# Fitting a minibinder to a methionine-rich site on a GmrSD domain

Exposed methionines offer a binder a greasy but flexible surface, and an arginine among them adds a charge to accommodate. This is the problem posed by a site on the GmrSD restriction endonucleases N-terminal domain-containing protein.

Target sequence: MTNETPKRLMPPRLNLGRSYATTMMGPISRYKEYLAGRSFSKNLFGYREVMGFFLPPWQRGSVWTEKQKIAFVESAWKGVNLGTYSYNTAEIGSPYDNLLIDGQQRMTALQDYVEDKFPVFGYRYSEVTIVDRRMFEMMTTFASYETETEDETYLREYYNMLNFGGTAHKEDERA

Starting binder: GFREELEALEIIIFDEDYNEEEMKKIDKRLEKIRQKAAKMGDDQAELKNQVAILYDYYQEVKRRR

Backbone model:
Amino acid sequence: MTNETPKRLMPPRLNLGRSYATTMMGPISRYKEYLAGRSFSKNLFGYREVMGFFLPPWQRGSVWTEKQKIAFVESAWKGVNLGTYSYNTAEIGSPYDNLLIDGQQRMTALQDYVEDKFPVFGYRYSEVTIVDRRMFEMMTTFASYETETEDETYLREYYNMLNFGGTAHKEDERA
Amino acid sequence: GFREELEALEIIIFDEDYNEEEMKKIDKRLEKIRQKAAKMGDDQAELKNQVAILYDYYQEVKRRR
Repeated sequence: MTNETPKRLMPPRLNLGRSYATTMMGPISRYKEYLAGRSFSKNLFGYREVMGFFLPPWQRGSVWTEKQKIAFVESAWKGVNLGTYSYNTAEIGSPYDNLLIDGQQRMTALQDYVEDKFPVFGYRYSEVTIVDRRMFEMMTTFASYETETEDETYLREYYNMLNFGGTAHKEDERA
Repeated sequence: GFREELEALEIIIFDEDYNEEEMKKIDKRLEKIRQKAAKMGDDQAELKNQVAILYDYYQEVKRRR
């Protein structure tokens, strides 16, 4: 008779991939390169896009109001911890390449802001000084995690844990 | 103080509106800040990082000229 209690009862930890302590220069310059056609990432599957990342069809849509987007960018200017975003890299042309797994709302806010869709502290992005712009881009931390997999089951679990494993108010707009 | 000097250098360096004589002054001011930051402990890691970013940026600007 074999009575084996596993040494580990809890599920395995997620593999979050590589971490990067990047600033706003990272996603902003990447987006500029994408818009200029200098990115190797191609949207071959008709995915929604944000900041030059692709959103797979099983991800939910953008839900932030303009007021919430403004508040995020205000926090960025003030140097408040913005948390991290997460994306996946795979072979060029793979349906799993260049996927934004977490950070859709914050990236949408950033995209709208750099496209001048709303002012923050009284000024649109194009209206700030060159000093302001360089300070924002070089000194504002917005760190990330990069996974590298073509395992869709894993990516769906990762997405669900990051986006719905917390409180419902993140998704239901309750403050 | 240190934070005021760092902010002043950030504004000057990110503006990039300076000549060779002004660069000599910036060099000296930035080196003083770097020496002070090098003596800071881990409890001031954010300030040390800001100085490191500013230094690397300034070196890149100098290389472009």

The binder's first and third helices face a target helix bearing Val131, Arg134, Met135, Met138 and Met139. Each mutant alters the binder and is compared with the baseline, the best design so far. All structures and outcomes here are computed predictions, untested by experiment.

## Phe14 to Ile and Asp15 to Ile

Mutating both Phe14 and Asp15 to Ile is predicted to weaken binding greatly. In helix 1, Phe14 nestles among the target's Val131, Arg134 and methionines, while Asp15 meets Val131. The mutant cannot be placed reliably; losing the ring is a plausible cause.

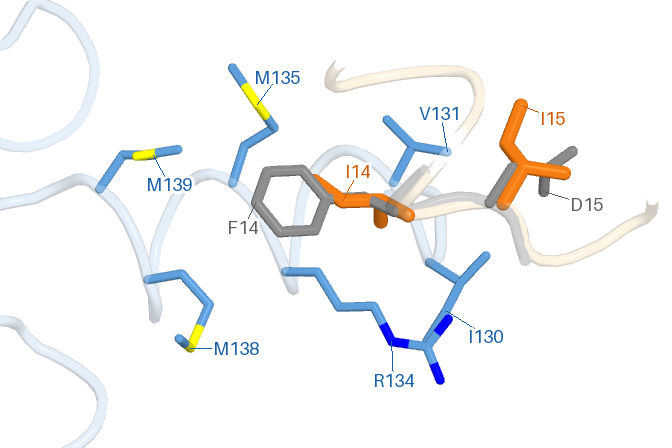
Phe14 to Ile and Asp15 to Ile on the baseline pose, with old side chains gray, new ones orange, and target residues including Val131 and Met135 blue. Here and below, any dashes link polar atoms that lie close in one sampled model; the text follows the consensus of the predictions, so the two can differ.

## Glu10 to Leu and Ile53 to Leu

With Leu replacing Glu10 and Ile53, predicted binding is essentially unchanged. Position 10 still lies against target Met135 and Met139, while position 53, in helix 3, trades target Met138 for Thr23. The baseline stays.

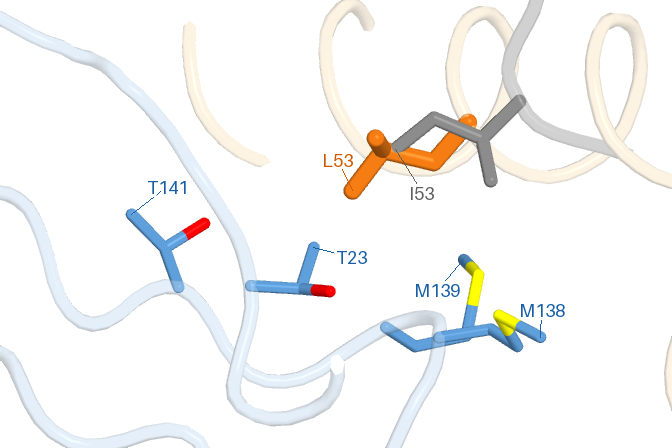
Ile53 to Leu beside target Thr23, Met138 and Met139.

## Phe14 to Arg and Leu54 to Pro

Phe14 to Arg with Leu54 to Pro is computed to be highly unfavorable. No dependable complex emerges. Arginine would bring charge among the target's methionines, and proline could disrupt helix 3, so either may be responsible.

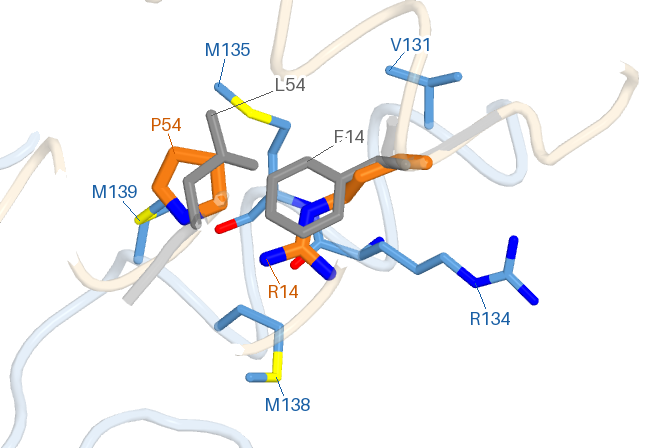
Phe14 to Arg and Leu54 to Pro on the baseline pose, near target Arg134 and Met139.

## Glu10 to Gln and Leu54 to Ser

Glu10 to Gln with Leu54 to Ser leaves predicted binding about the same. Gln10 keeps target Met135 but loses Met139, and binder Phe14 loses target Val131. Position 54 only grazes target Met139 either way, which may explain why serine is tolerated. Neither mutation is kept.

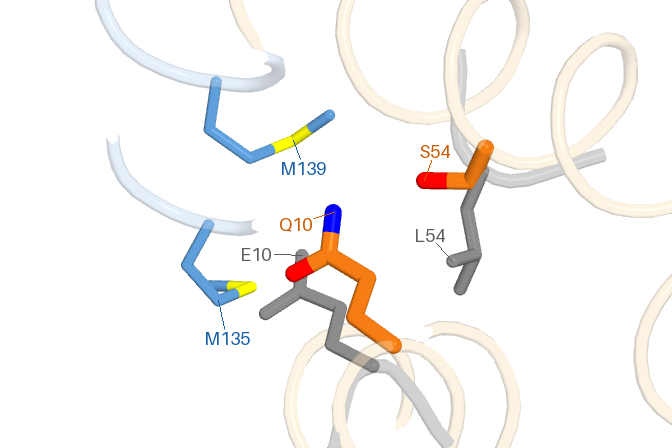
Glu10 to Gln and Leu54 to Ser beside target Met135 and Met139.

## Glu10 to Asp and Phe14 to Tyr

Changing Glu10 to Asp and Phe14 to Tyr sharply reduces predicted binding. Although both look conservative, the binder's placement becomes uncertain. Tyrosine's hydroxyl may be costly to bury against the target's methionines, and aspartate favors helices less than glutamate does.

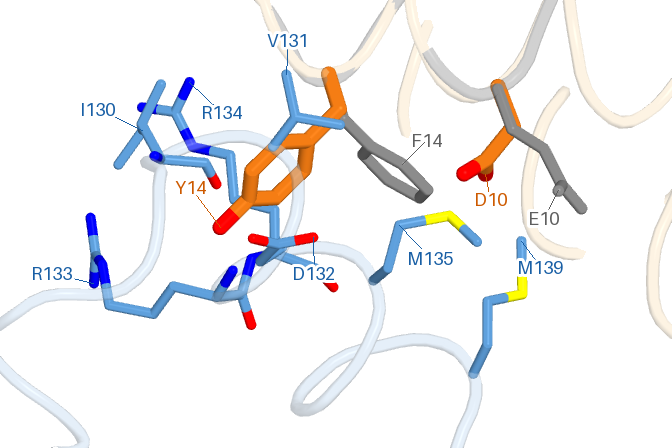
Glu10 to Asp and Phe14 to Tyr on the baseline pose, near target Arg134, Met135 and Met139.

## Glu10 to Leu and Asp15 to Pro

Glu10 to Leu with Asp15 to Pro is predicted to weaken binding severely, leaving no reliable arrangement. Since Leu10 is tolerated in an earlier mutant, suspicion falls on proline, which could distort the end of helix 1 beside target Val131.

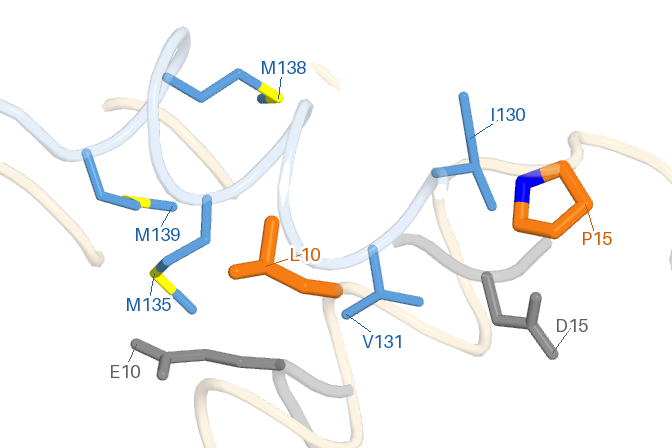
Glu10 to Leu and Asp15 to Pro beside target Val131, Met135 and Met139.

## Glu16 to Trp and Tyr57 to Glu

Together, Glu16 to Trp and Tyr57 to Glu are computed to be very unfavorable. In the baseline, target Arg134 forms a salt bridge with the binder's loop residue Glu16 and a hydrogen bond with Tyr57, which also covers target Met138. Replacing both partners may explain why the mutant docks unconvincingly.

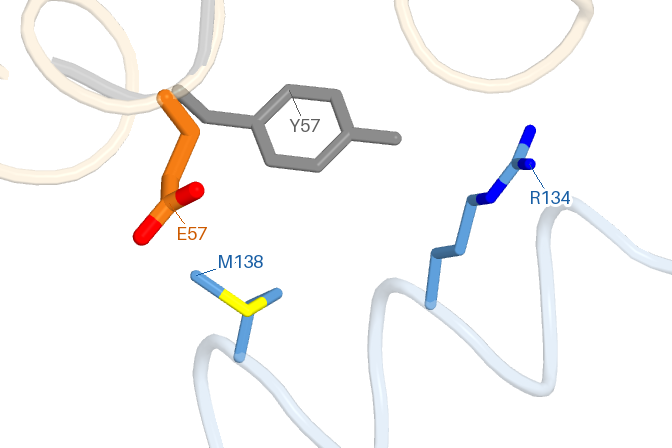
Tyr57 to Glu on the baseline pose, near target Arg134 and Met138.

## Phe14 to Leu and Leu54 to Phe

When Phe14 becomes Leu and Leu54 becomes Phe, predicted binding is greatly reduced. No clear binding geometry remains. A ring at peripheral position 54 apparently cannot replace the central one, and may itself crowd the interface.

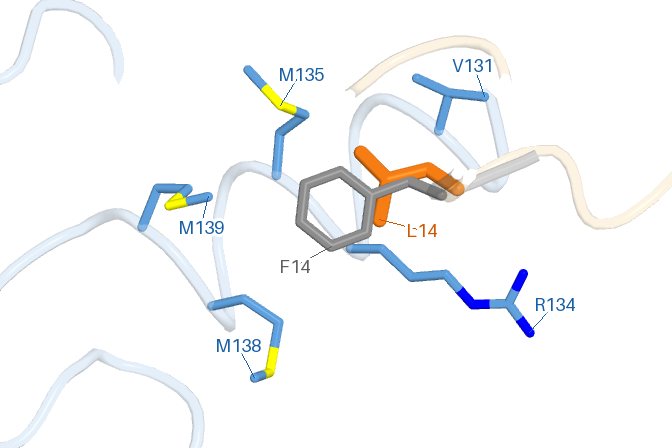
Phe14 to Leu on the baseline pose, among target Val131, Met135 and Met138.

## Glu10 to Ala and Glu21 to Lys

Glu10 to Ala with Glu21 to Lys is predicted to strengthen binding greatly, and this mutant becomes the baseline. Ala10 still touches target Met135 and Met139. Binder Leu6 now reaches target Met139, Glu46 meets target Thr141, and Asn49 hydrogen-bonds to the backbone of target Ala21. Meanwhile, Glu16 loses its packing against target Arg134, and Ile53 leaves target Met139.

A small, helix-favoring alanine may let the surfaces settle together. However, Lys21 in helix 2, though without lasting target contact, could contribute through charge, so the credit cannot be assigned.

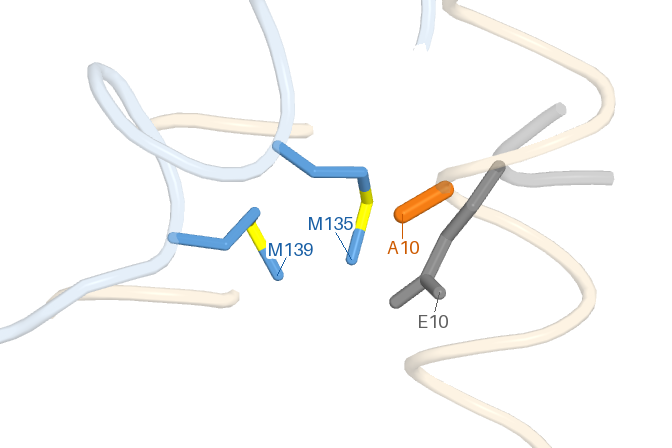
Glu10 to Ala beside target Met135 and Met139.

## Leu6 to Tyr and Ala10 to Phe

Leu6 to Tyr with Ala10 to Phe is computed to be strongly unfavorable. Both original residues rest against target Met139, and the mutant has no trustworthy placement. Two added rings probably overfill this space.

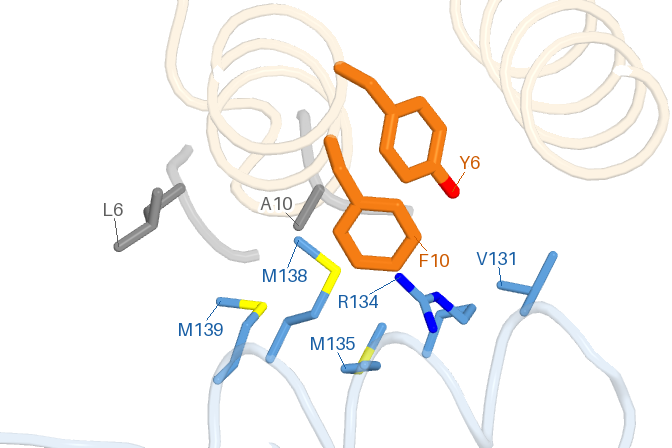
Leu6 to Tyr and Ala10 to Phe beside target Met135, Met138 and Met139.

## Glu7 to Asp and Tyr57 to Phe

With Glu7 to Asp and Tyr57 to Phe, predicted binding is improved, and both join the baseline. Asp7 retains contact with target Met135. Phe57 gives up the hydrogen bond to target Arg134 but still leans against it and Met138. The ring seems to matter more than the hydroxyl, though either mutation could supply the gain.

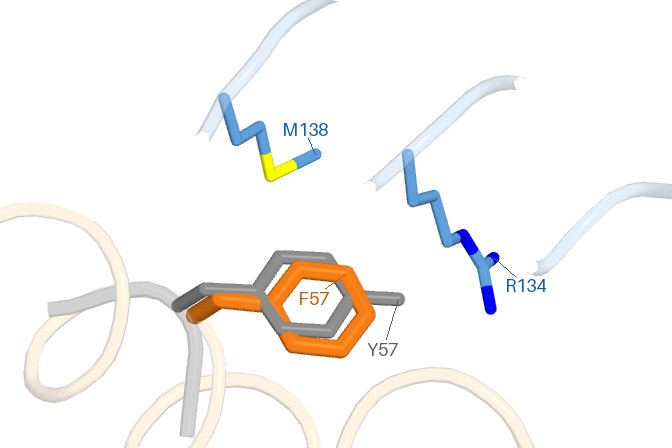
Tyr57 to Phe beside target Arg134 and Met138.

## Asp15 to Ile and Ile53 to Trp

Asp15 to Ile with Ile53 to Trp is predicted to weaken binding drastically, and the complex becomes ill-defined. Ile53 fits among target Thr23, Met25 and Met138, where tryptophan may be too large. Ile15, present in an earlier unfavorable mutant, may also contribute.

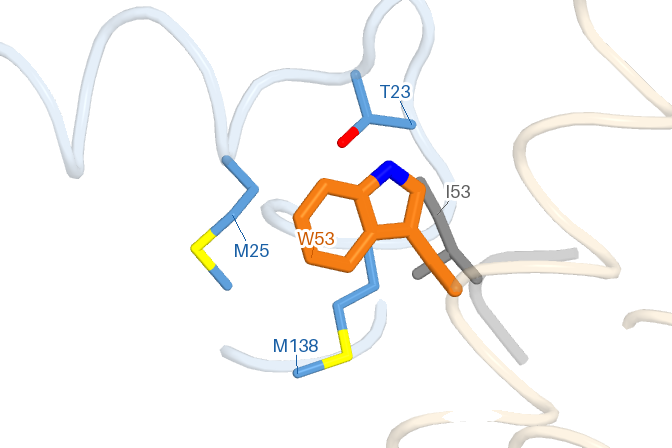
Ile53 to Trp beside target Thr23, Met25 and Met138.

## Gln50 to Phe and Ile53 to Val

Mutating Gln50 to Phe and Ile53 to Val reduces predicted binding steeply, leaving the docking uncertain. Gln50, in helix 3, hydrogen-bonds to target Thr141 and the backbone of Met139. Phenylalanine cannot replace those bonds, a likely cost, while valine may fill less space at position 53.

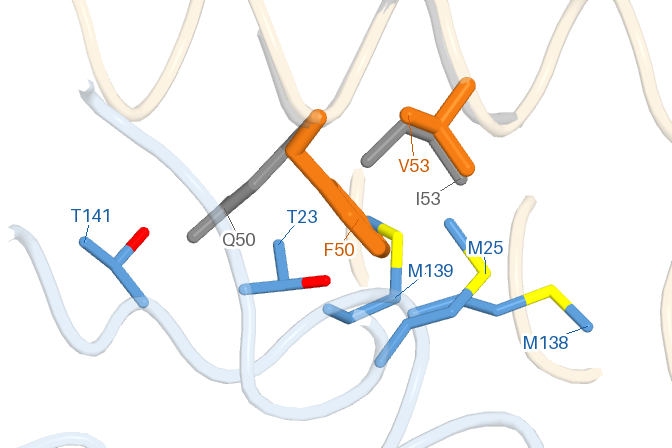
Gln50 to Phe and Ile53 to Val on the baseline pose, near target Met25, Met139 and Thr141.

## Asp15 to Leu and Ile53 to Thr

Asp15 to Leu with Ile53 to Thr is computed to be roughly neutral and is not kept. Leu15 maintains contact with target Val131. Thr53 holds target Met138 but loses Thr23 and Met25, and binder Asn49 loses its bond to target Ala21. These contacts may be dispensable, or Leu15 may compensate.

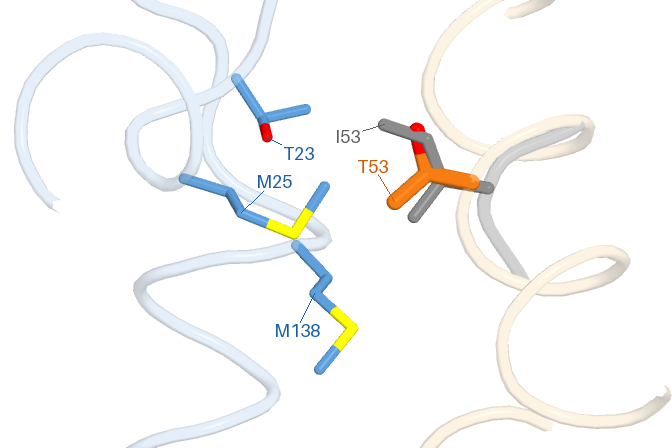
Ile53 to Thr beside target Thr23, Met25 and Met138.

## Arg3 to Asp and Asp15 to Met

After Arg3 to Asp and Asp15 to Met, predicted binding is much reduced, with no credible placement. The contacts do not explain this: Arg3 merely brushes target Gly79, and position 15 accepts leucine in the previous mutant.

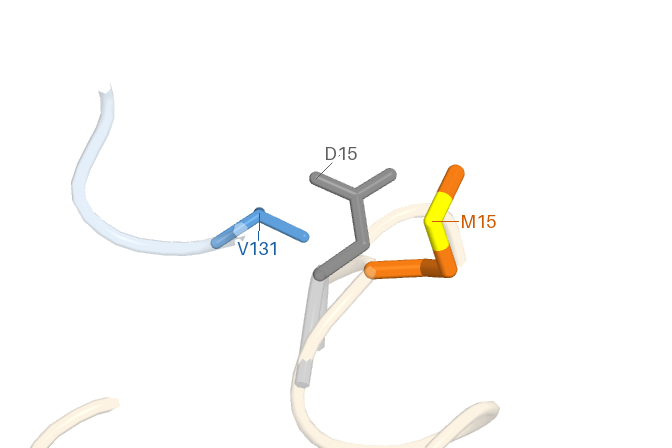
Asp15 to Met beside target Val131.

## Glu46 to Arg and Asn49 to Phe

Glu46 to Arg with Asn49 to Phe is computed to be unfavorable. Arg46 gains a hydrogen bond to target Asn81, and Phe49 spreads over target Ala21, Thr22 and Thr23. However, the bond to Ala21 disappears, Gln50 loses its bond to target Thr141, and Ile53 leaves target Met25. The new contacts apparently do not repay these losses.

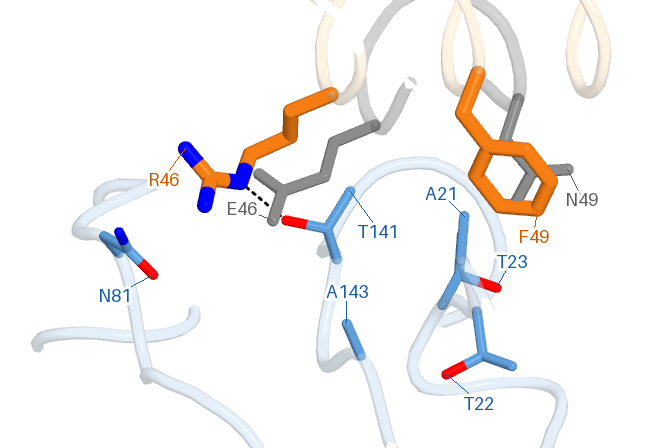
Glu46 to Arg and Asn49 to Phe beside target Ala21, Asn81 and Thr141.

## Phe14 to Leu and Gln50 to Ser

Phe14 to Leu with Gln50 to Ser is predicted to weaken binding greatly. Leu14 no longer reaches target Val131 or Met139, and Ser50 lacks glutamine's hydrogen bonds. Binder Asp7, Ile11 and Ile53 also lose contacts, suggesting that shrinking both side chains loosens both helices' grip.

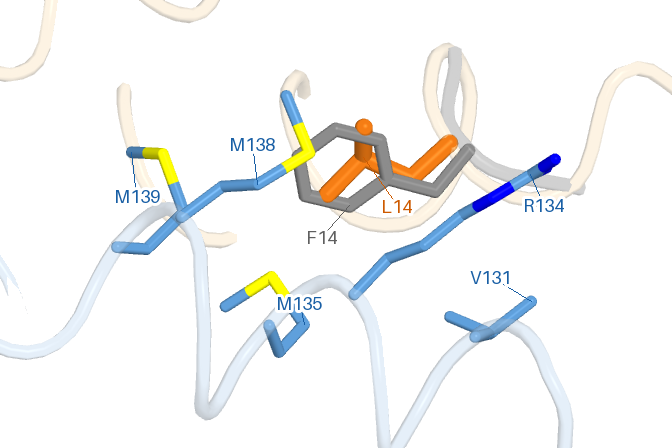
Phe14 to Leu among target Val131, Arg134, Met135, Met138 and Met139.

## What this target wants from a binder

The best design overall carries Glu7 to Asp, Glu10 to Ala, Glu21 to Lys and Tyr57 to Phe. Its interface is modelled with confidence, and predicted binding is greatly improved over the start.

Final binder: GFREELDALAIIIFDEDYNEKEMKKIDKRLEKIRQKAAKMGDDQAELKNQVAILYDFYQEVKRRR

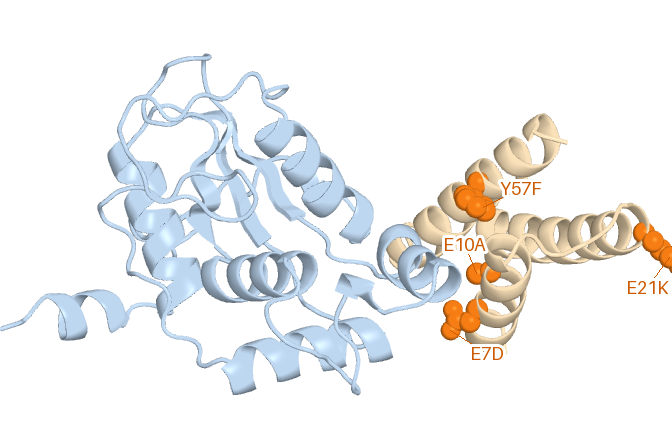
The final complex, with the target pale blue, the binder pale orange and side chains differing from the start as orange spheres.

The predictions favor a hydrophobic center built around binder Phe14; every mutant replacing it fares far worse, although each carries a second mutation. Around it, Leu6, a small Ala10, Ile11, a medium-sized residue at 53 and the Phe57 ring cover the target's methionines. At the rim, they favor polar partners: Glu16 for target Arg134, Gln50 for target Thr141 and the Met139 backbone, and, less decisively, Asn49 for the target's Ala21 backbone.

With the same caution about paired mutations, the predictions disfavor proline in the binder's contacting helices, bulky rings at 6, 10 and 53, and trading the rim's hydrogen-bonding amides for aromatic bulk.